Client: What surface of the target does this antibody Fv cover?

Consultant: It covers a patch of helices and neighbouring loops on HPr, the phosphocarrier protein of the phosphotransferase system. Every structure and change in binding discussed here is computed, not measured.

Client: These are the sequences, numbered sequentially along each chain rather than by an antibody scheme.

Target: MVEKVLTVNLPQGLAARPAAEFVKRASSFSSQIRIGKNGHFVDAKSVLGVMSMAIARGESVTLQAEGSDAERAVETLAELLSRDTFE

Starting binder: VH: QVQLVQSGAEVKKPGSSVKVSCKASGYTFTSSIISWVRQAPGQGLEYLGIIFPYNGNTNYNEKFKGRVTITADKSTSTAYMELSSLRSEDTAVYYCARQNEVDEDGDFGMDVWGQGTMVTVSS VL: DVVMTQSPLSLPVTLGQPASISCRSSQSLDDPYVFMQLYWFQQRPGQSPRRLIYKISNRDSGVPDRFSGSGSGTDFTLKISRVEAEDVGVYYCMQSNGLTSTFGQGTKLEIK

The two are predicted to dock like this:
Amino acid sequence: MVEKVLTVNLPQGLAARPAAEFVKRASSFSSQIRIGKNGHFVDAKSVLGVMSMAIARGESVTLQAEGSDAERAVETLAELLSRDTFE
Amino acid sequence: QVQLVQSGAEVKKPGSSVKVSCKASGYTFTSSIISWVRQAPGQGLEYLGIIFPYNGNTNYNEKFKGRVTITADKSTSTAYMELSSLRSEDTAVYYCARQNEVDEDGDFGMDVWGQGTMVTVSS
Amino acid sequence: DVVMTQSPLSLPVTLGQPASISCRSSQSLDDPYVFMQLYWFQQRPGQSPRRLIYKISNRDSGVPDRFSGSGSGTDFTLKISRVEAEDVGVYYCMQSNGLTSTFGQGTKLEIK
Repeated sequence: MVEKVLTVNLPQGLAARPAAEFVKRASSFSSQIRIGKNGHFVDAKSVLGVMSMAIARGESVTLQAEGSDAERAVETLAELLSRDTFE
Repeated sequence: QVQLVQSGAEVKKPGSSVKVSCKASGYTFTSSIISWVRQAPGQGLEYLGIIFPYNGNTNYNEKFKGRVTITADKSTSTAYMELSSLRSEDTAVYYCARQNEVDEDGDFGMDVWGQGTMVTVSS
Repeated sequence: DVVMTQSPLSLPVTLGQPASISCRSSQSLDDPYVFMQLYWFQQRPGQSPRRLIYKISNRDSGVPDRFSGSGSGTDFTLKISRVEAEDVGVYYCMQSNGLTSTFGQGTKLEIK
């Protein structure tokens, strides 16, 4: 299992549109991917799951991945969440 | 047919609590968000918060944080909104609404509304 | 916080004439750092709100084509090309990022 803790820098965190973009990217990997806040994890490939975490800018989150592309998945998604925009 | 049916009108005293129910039918309850919105007499709409019935997670309007509690019961497809420490200015019609994805771009808007529940707070 | 400001707040209209309602947001919806969408709702007297328009300009199912939405940035408009008696009610714009939502004050449309 690959794990990384990071601070989200997206201005609106993982609200609906950013959550949908995050999920699209997570879904491009074959690994099982989870995102967590305060010890609670959801499927990173679920838009409703990700939105339900109400992750805000400046919050600490944990990415977990298992599978053949897990290292690439975590690195790519962590970079995405560290941006100040999805563009 | 998608429907949200709310509990009946309530009269409450200041300082008490009210719990309004919202029963969903005609769709998969866990596949959407339930929002709560209120409207004081002669006034506009005011957002209170949401629940994700999928896992029970909530997000509240900061103005009401600490007084509002939103819950859901998956077995009965029912959402609940409880407002505590009631004041006369909490007199309003309380609505639930289904917040559903409008397209694949992650836009969620309130597409189906309950009939509303009048809550009157008076001494 | 995003503030939504509607004008006018009261709109008396003659039957068959056009009506126009303005909604202004305190933050641009075109800002690449802001992920919000704009909606319009109608509330007829004694009824629950009904969604008319989603994503600025898309009419909901069953909404007559005399209703149209437009705008960009901070300025948005709902137009009714020809007001009918059934159009009496209060119209609200709303912005939402899916987790939080903010309504305008409402515009009361009346037949004069």

How do they meet?

Consultant: The heavy chain mainly covers the target's largely hydrophobic stretch from Val47 to Ser52. The light chain lies chiefly over target residues Pro11 to Pro18 and Asp84 to Phe86. Each step is compared with the reference, the best design so far.

Client: What's the effect of heavy-chain Asp107Tyr/light-chain Phe35Tyr on binding?

Consultant: Positive, by prediction, so both substitutions enter the reference. In CDR-H3, Asp107 has no lasting contact, whereas tyrosine rests against target Val47, Leu48 and Met51, a good chemical match for a ring. In CDR-L1, Tyr35 keeps the packing against target Arg17 and Pro18, drops that with Gln12, and hydrogen-bonds to the backbone of Phe86 instead of packing there. Either substitution could supply the gain.

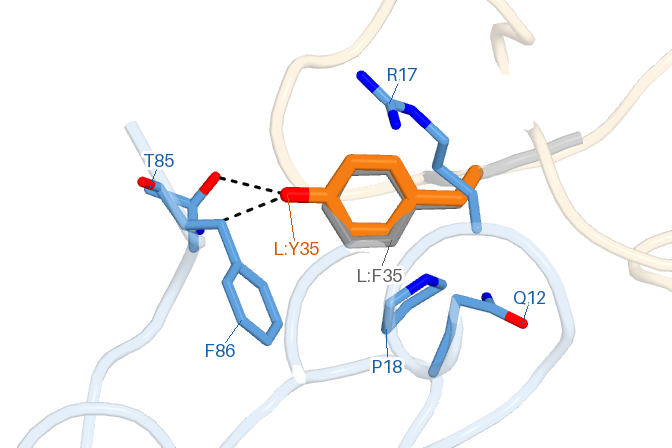
Light-chain Phe35Tyr near target Arg17, Pro18 and Phe86, with the old side chain gray, the new one orange and target residues blue. Here and below, any dashes link polar atoms that lie close in one sampled model; the text counts only contacts that most of the models share.

Client: Which direction does affinity move with heavy-chain Tyr54Phe?

Consultant: Upward in the prediction, and this becomes the reference. The CDR-H2 tyrosine touches only target Gly49, while phenylalanine also reaches Leu48 and Ser52. Shedding the hydroxyl may let the ring settle closer to the helix, where glycine leaves room.

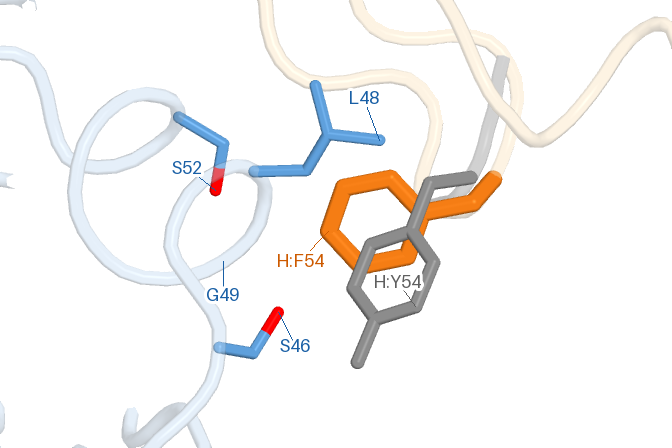
Heavy-chain Tyr54Phe beside target Leu48, Gly49 and Ser52.

Client: What's the expected outcome of light-chain Asn97Pro?

Consultant: Likely much impaired relative to the reference. This CDR-L3 asparagine hydrogen-bonds to target Gln12, lies against Ala15 and pairs its backbone with that of Ala16. Proline only grazes them, and heavy-chain Phe108 loses target Ala16 too. Proline's rigid ring and missing amide hydrogen probably disrupt the backbone pairing.

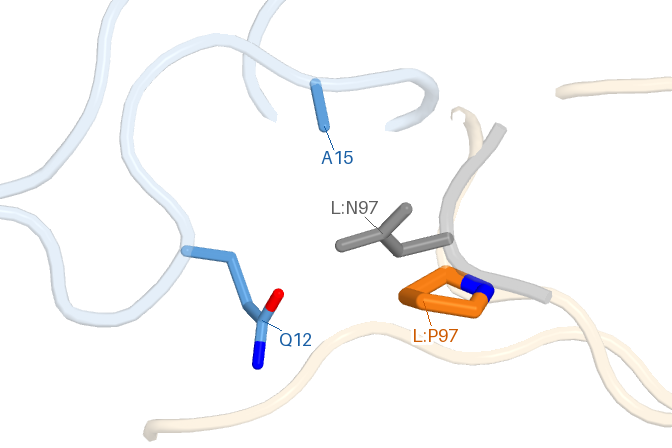
Light-chain Asn97Pro with target Gln12 and Ala15.

Client: Is heavy-chain Tyr107Ser/light-chain Tyr35Lys worth it?

Consultant: Probably not; binding is predicted to fall sharply. Serine gives up the ring's contact with target Val47, Leu48 and Met51. Lysine loses target Gln12, Pro18 and the Phe86 hydrogen bond, keeping only the like-charged Arg17. Both losses plausibly matter, but their shares are unknown.

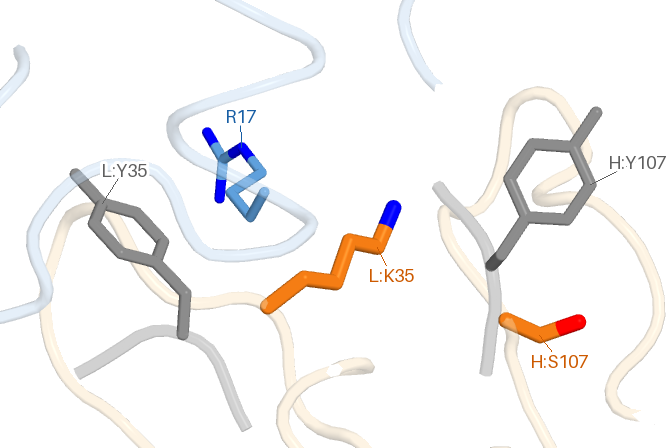
Light-chain Tyr35Lys/heavy-chain Tyr107Ser with target Arg17, the old binder laid onto the new pose.

Client: In what direction, if any, would heavy-chain Phe54Ile/Asn100Thr move binding?

Consultant: Steeply downward, as modelled. Isoleucine fails to hold target Leu48, Gly49 and Ser52, and position 100 in CDR-H3 has no persistent contact either way. Heavy-chain Val102 picks up target Val47, without rescuing the design. A branched side chain may be a poor stand-in for the flat ring, though an indirect effect of Thr100 remains possible.

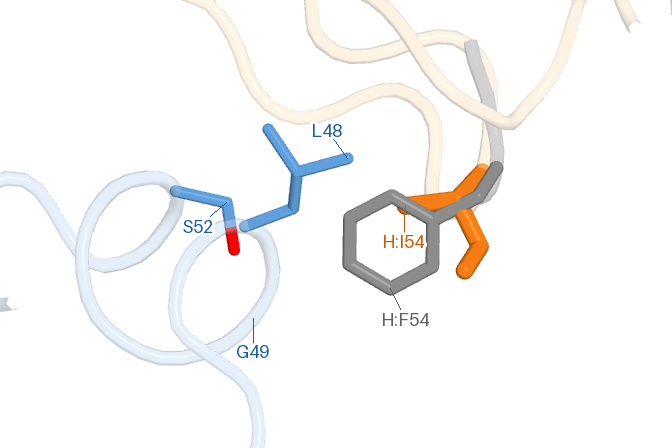
Heavy-chain Phe54Ile with target Leu48, Gly49 and Ser52.

Client: And the effect of heavy-chain Phe54Arg?

Consultant: Strongly negative, the prediction says. Arginine trades the ring's packing for a hydrogen bond to target Ser46. Heavy-chain Val102 again gains target Val47, but heavy-chain Asn57 loses a hydrogen bond to target Ser52, and light-chain Leu99 leaves target Ala54. A flexible, charged side chain seems ill suited to this mostly nonpolar spot.

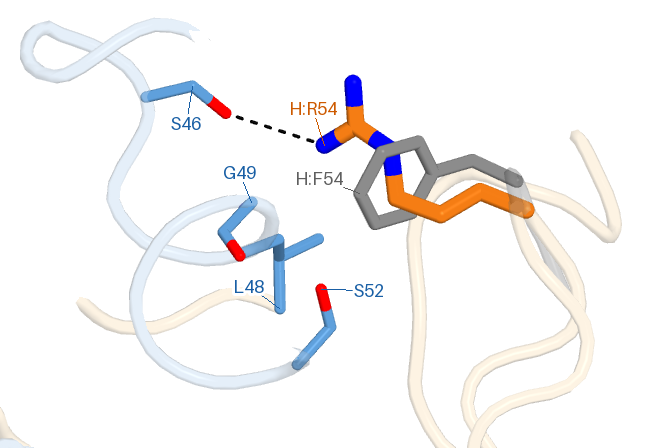
Heavy-chain Phe54Arg among target Ser46, Leu48, Gly49 and Ser52.

Client: Which way does affinity go with heavy-chain Asn55Asp/light-chain Tyr33Leu?

Consultant: Far downward, by prediction. Asp55 in CDR-H2 preserves the hydrogen bond to target Ser52, and Leu33 in CDR-L1 keeps target Asp84 and Thr85 while adding Pro11. Elsewhere, light-chain Leu99 loses target Ala54 and heavy-chain Val102 gains target Val47. These modest shifts don't explain so large a drop.

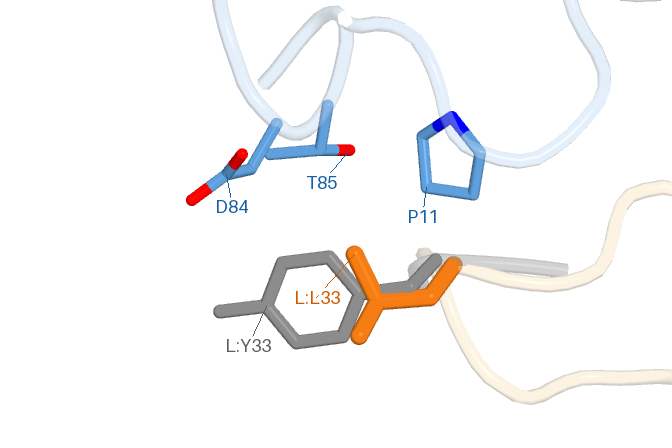
Light-chain Tyr33Leu beside target Pro11, Asp84 and Thr85.

Client: What should I expect from heavy-chain Ser32Tyr/Asp105Tyr?

Consultant: Binding is expected to be weaker than the reference's. Position 32 in CDR-H1 merely brushes target Leu48 before and after. In CDR-H3, Asp105 shares a backbone-to-backbone hydrogen bond with target Arg17, which tyrosine scarcely reaches. Losing that bond and a negative charge near arginine may be the cost, though neither substitution is isolated.

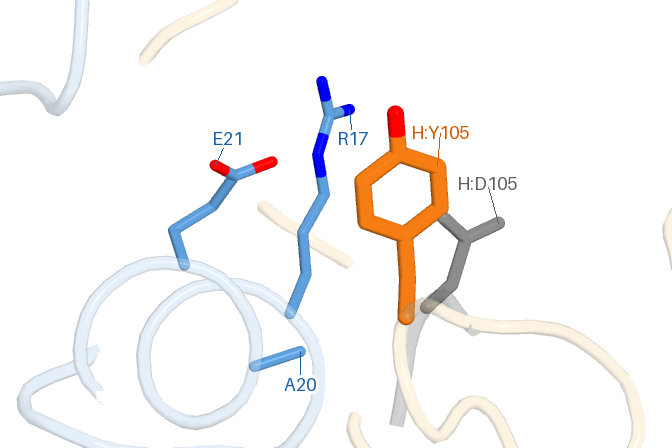
Heavy-chain Asp105Tyr with target Arg17, Ala20 and Glu21.

Client: Would light-chain Tyr35Gln be worthwhile?

Consultant: Probably not; a fall in binding is predicted. Glutamine still lies against target Arg17 and Pro18, but loses Gln12 and the hydrogen bond to the Phe86 backbone. As a lone substitution, it suggests that tyrosine's breadth and reach are useful here.

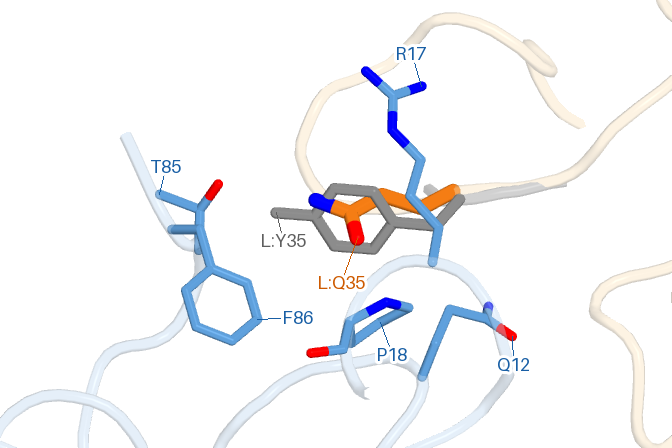
Light-chain Tyr35Gln among target Gln12, Arg17, Pro18 and Phe86.

Client: Where, if anywhere, would heavy-chain Asn57Ile/Tyr107Arg move binding?

Consultant: A long way downward, as computed. Asn57 in CDR-H2 hydrogen-bonds to the side chain and backbone of target Ser52, whereas isoleucine only leans on it. Arg107 abandons the hydrophobic patch. Neighbours rearrange too: heavy-chain Glu101 and Val102 gain target Leu48 and Met51, while light-chain Asn97 loses target Gln12 and Ala15. Each substitution appears to mismatch its site.

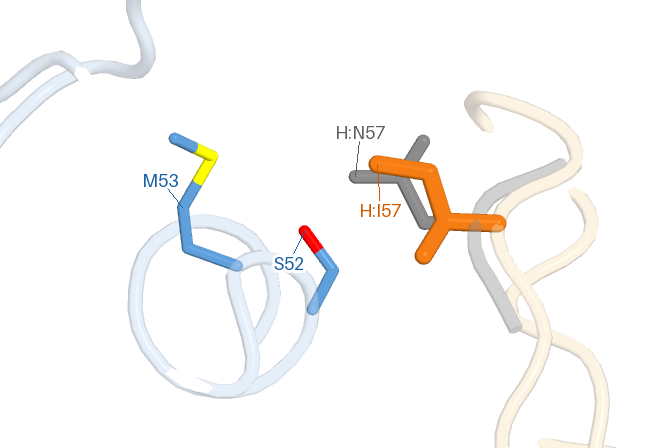
Heavy-chain Asn57Ile next to target Ser52 and Met53.

Client: Briefly, what's the effect of heavy-chain Ser31Leu/light-chain Leu99Ile?

Consultant: Very negative, according to the prediction. Position 31 in CDR-H1 hardly meets target Leu48 in either form. In CDR-L3, isoleucine retains target Ala15 and Met51 but loses Ala54. Branching nearer the backbone may fit less well, although that small contact change doesn't fully account for the result.

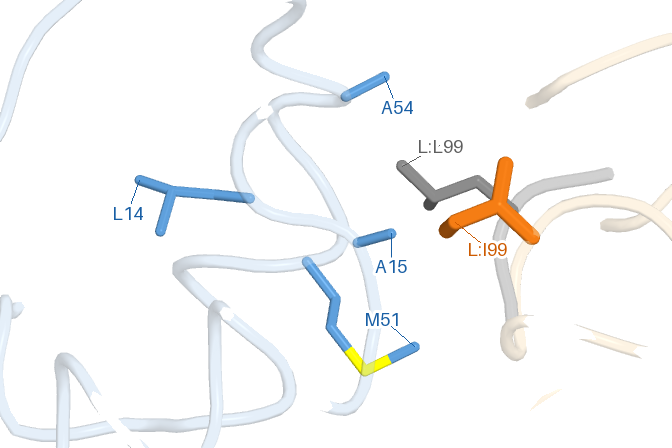
Light-chain Leu99Ile with target Ala15, Met51 and Ala54.

Client: Which direction does affinity take with heavy-chain Phe54Ile/light-chain Tyr35Asp?

Consultant: Sharply downward, as modelled. Ile54 again lets go of the helix. Asp35 forms a salt bridge with target Arg17 and a hydrogen bond to its backbone, but surrenders Gln12, Pro18 and Phe86. The new charge pair apparently cannot offset the loss of both rings.

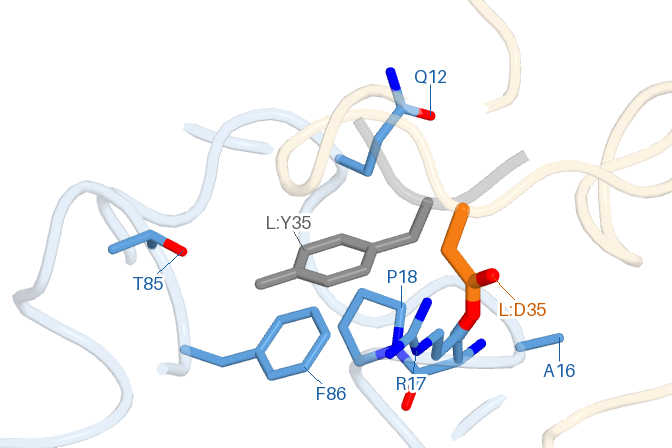
Light-chain Tyr35Asp near target Gln12, Arg17, Pro18 and Phe86.

Client: Give me the expected outcome of heavy-chain Phe52Tyr/Phe54Thr.

Consultant: Likely severely impaired. In the reference, these CDR-H2 rings together cover target Leu48, Gly49, Met51 and Ser52. The variant cannot be placed reliably on the target, so its contacts are unknown. Burying a hydroxyl at 52 or removing the ring at 54 could be responsible.

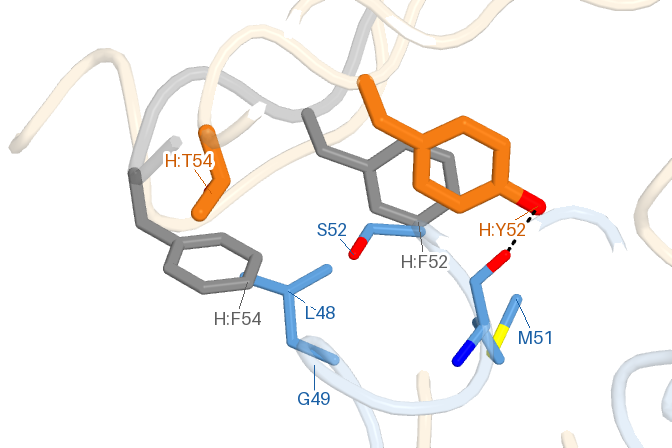
Heavy-chain Phe52Tyr/Phe54Thr with target Leu48, Gly49, Met51 and Ser52.

Client: Is heavy-chain Asp105Thr worth making?

Consultant: Probably not; predicted binding declines. Threonine still hydrogen-bonds through its backbone to target Arg17, but it is neutral. Together with the tyrosine variant, this suggests that aspartate's charge is useful beside the arginine.

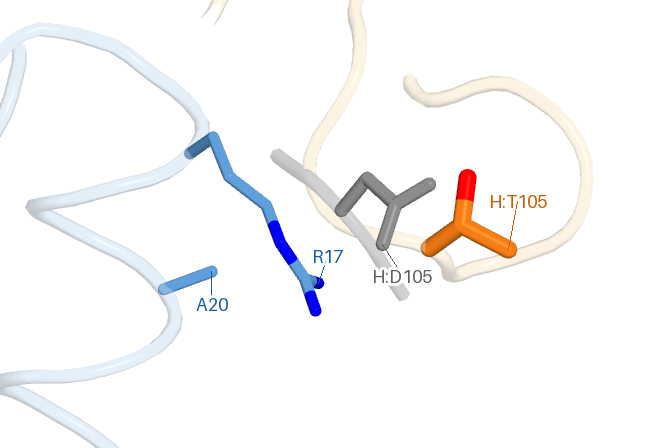
Heavy-chain Asp105Thr beside target Arg17 and Ala20.

Client: Which way, if at all, would heavy-chain Asn55Pro shift binding?

Consultant: Far downward in the prediction. Asn55 hydrogen-bonds to target Ser52, and the proline variant yields no trustworthy arrangement to compare. Proline's side chain cannot make that bond and may also distort CDR-H2.

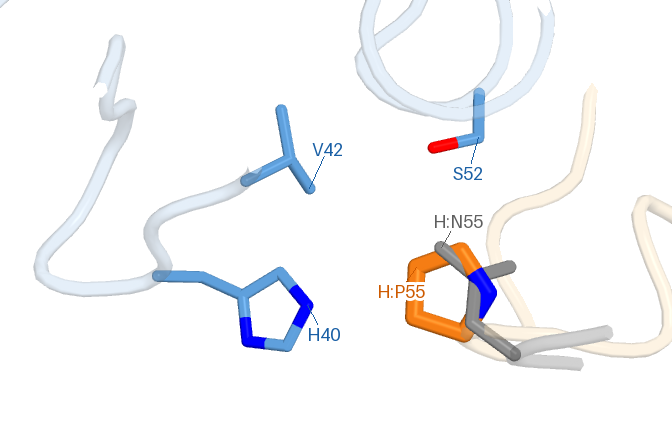
Heavy-chain Asn55Pro with target His40, Val42 and Ser52.

Client: What does heavy-chain Asn59Tyr do to binding?

Consultant: Neutral, by prediction, so the reference stays. Either side chain at this CDR-H2 position touches target Ala54, while light-chain Leu99 loses target Met51 in the variant. The extra bulk seems to bring no net benefit.

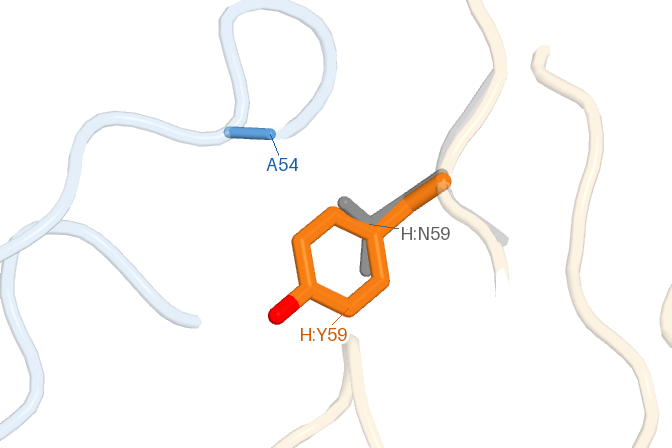
Heavy-chain Asn59Tyr next to target Ala54.

Client: Where does affinity go with heavy-chain Ser31Tyr/Asn57Tyr?

Consultant: Steeply downward, as computed. Ser31 only skims target Leu48, whereas Asn57 hydrogen-bonds to target Ser52. The new complex is too uncertain to read. Replacing the compact asparagine is a plausible cause, but Tyr31 may contribute.

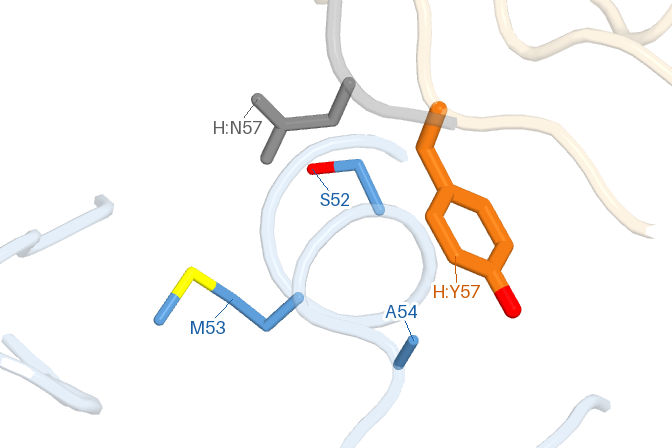
Heavy-chain Asn57Tyr near target Ser52, Met53 and Ala54.

Client: What's the expected outcome of light-chain Pro32Ser/Asn97Asp?

Consultant: Likely improved relative to the reference, and both substitutions are kept. In CDR-L1, Pro32 grazes target Thr85, and serine extends that faint contact to Phe86 and Glu87. Asp97 keeps target Ala15 and the backbone pairing with Ala16. It loses the hydrogen bond to target Gln12, which the backbone of light-chain Tyr35 now engages. Serine may free the loop to adjust, but neither substitution can be credited alone.

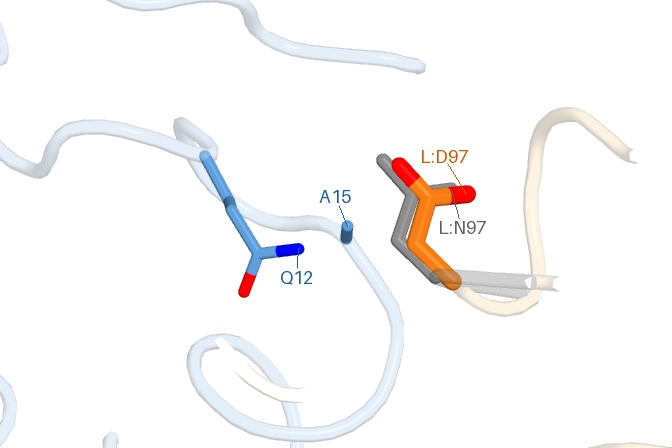
Light-chain Asn97Asp with target Gln12 and Ala15.

Client: Which design is best overall?

Consultant: The one combining heavy-chain Tyr54Phe/Asp107Tyr with light-chain Pro32Ser/Phe35Tyr/Asn97Asp. It is predicted to bind far better than the start, and its interface is modelled with confidence.

Final binder: VH: QVQLVQSGAEVKKPGSSVKVSCKASGYTFTSSIISWVRQAPGQGLEYLGIIFPFNGNTNYNEKFKGRVTITADKSTSTAYMELSSLRSEDTAVYYCARQNEVDEDGYFGMDVWGQGTMVTVSS VL: DVVMTQSPLSLPVTLGQPASISCRSSQSLDDSYVYMQLYWFQQRPGQSPRRLIYKISNRDSGVPDRFSGSGSGTDFTLKISRVEAEDVGVYYCMQSDGLTSTFGQGTKLEIK

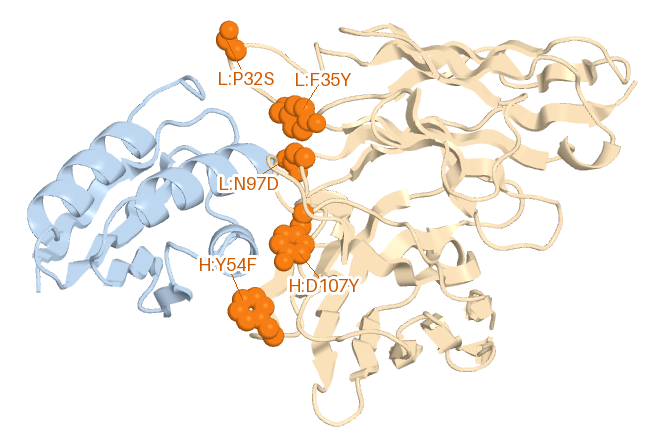
The whole final complex, with the target pale blue, the binder pale orange and side chains that differ from the start as orange spheres.

Client: So what does this target want from a binder?

Consultant: The predictions favor aromatic rings over the target's Val47 to Ser52 stretch: heavy-chain Phe52, Phe54 and Tyr107, with the most direct evidence for Phe54. Beside them, they favor compact hydrogen-bonding partners for target Ser52, namely heavy-chain Asn55 and Asn57.

Around target Arg17, they favor heavy-chain Asp105, which forms a salt bridge with it in the final model, and light-chain Tyr35. Light-chain position 97 does best with asparagine or aspartate, preserving the backbone bond to target Ala16. Light-chain Leu99 spans target Ala15, Met51 and Ala54, while light-chain Tyr33 covers target Pro11, Asp84 and Thr85.

The predictions disfavor proline at heavy-chain 55 or light-chain 97, and swapping the interface rings for small, branched or charged side chains, even when a new hydrogen bond or salt bridge appears. Preferences drawn only from paired substitutions remain the least certain.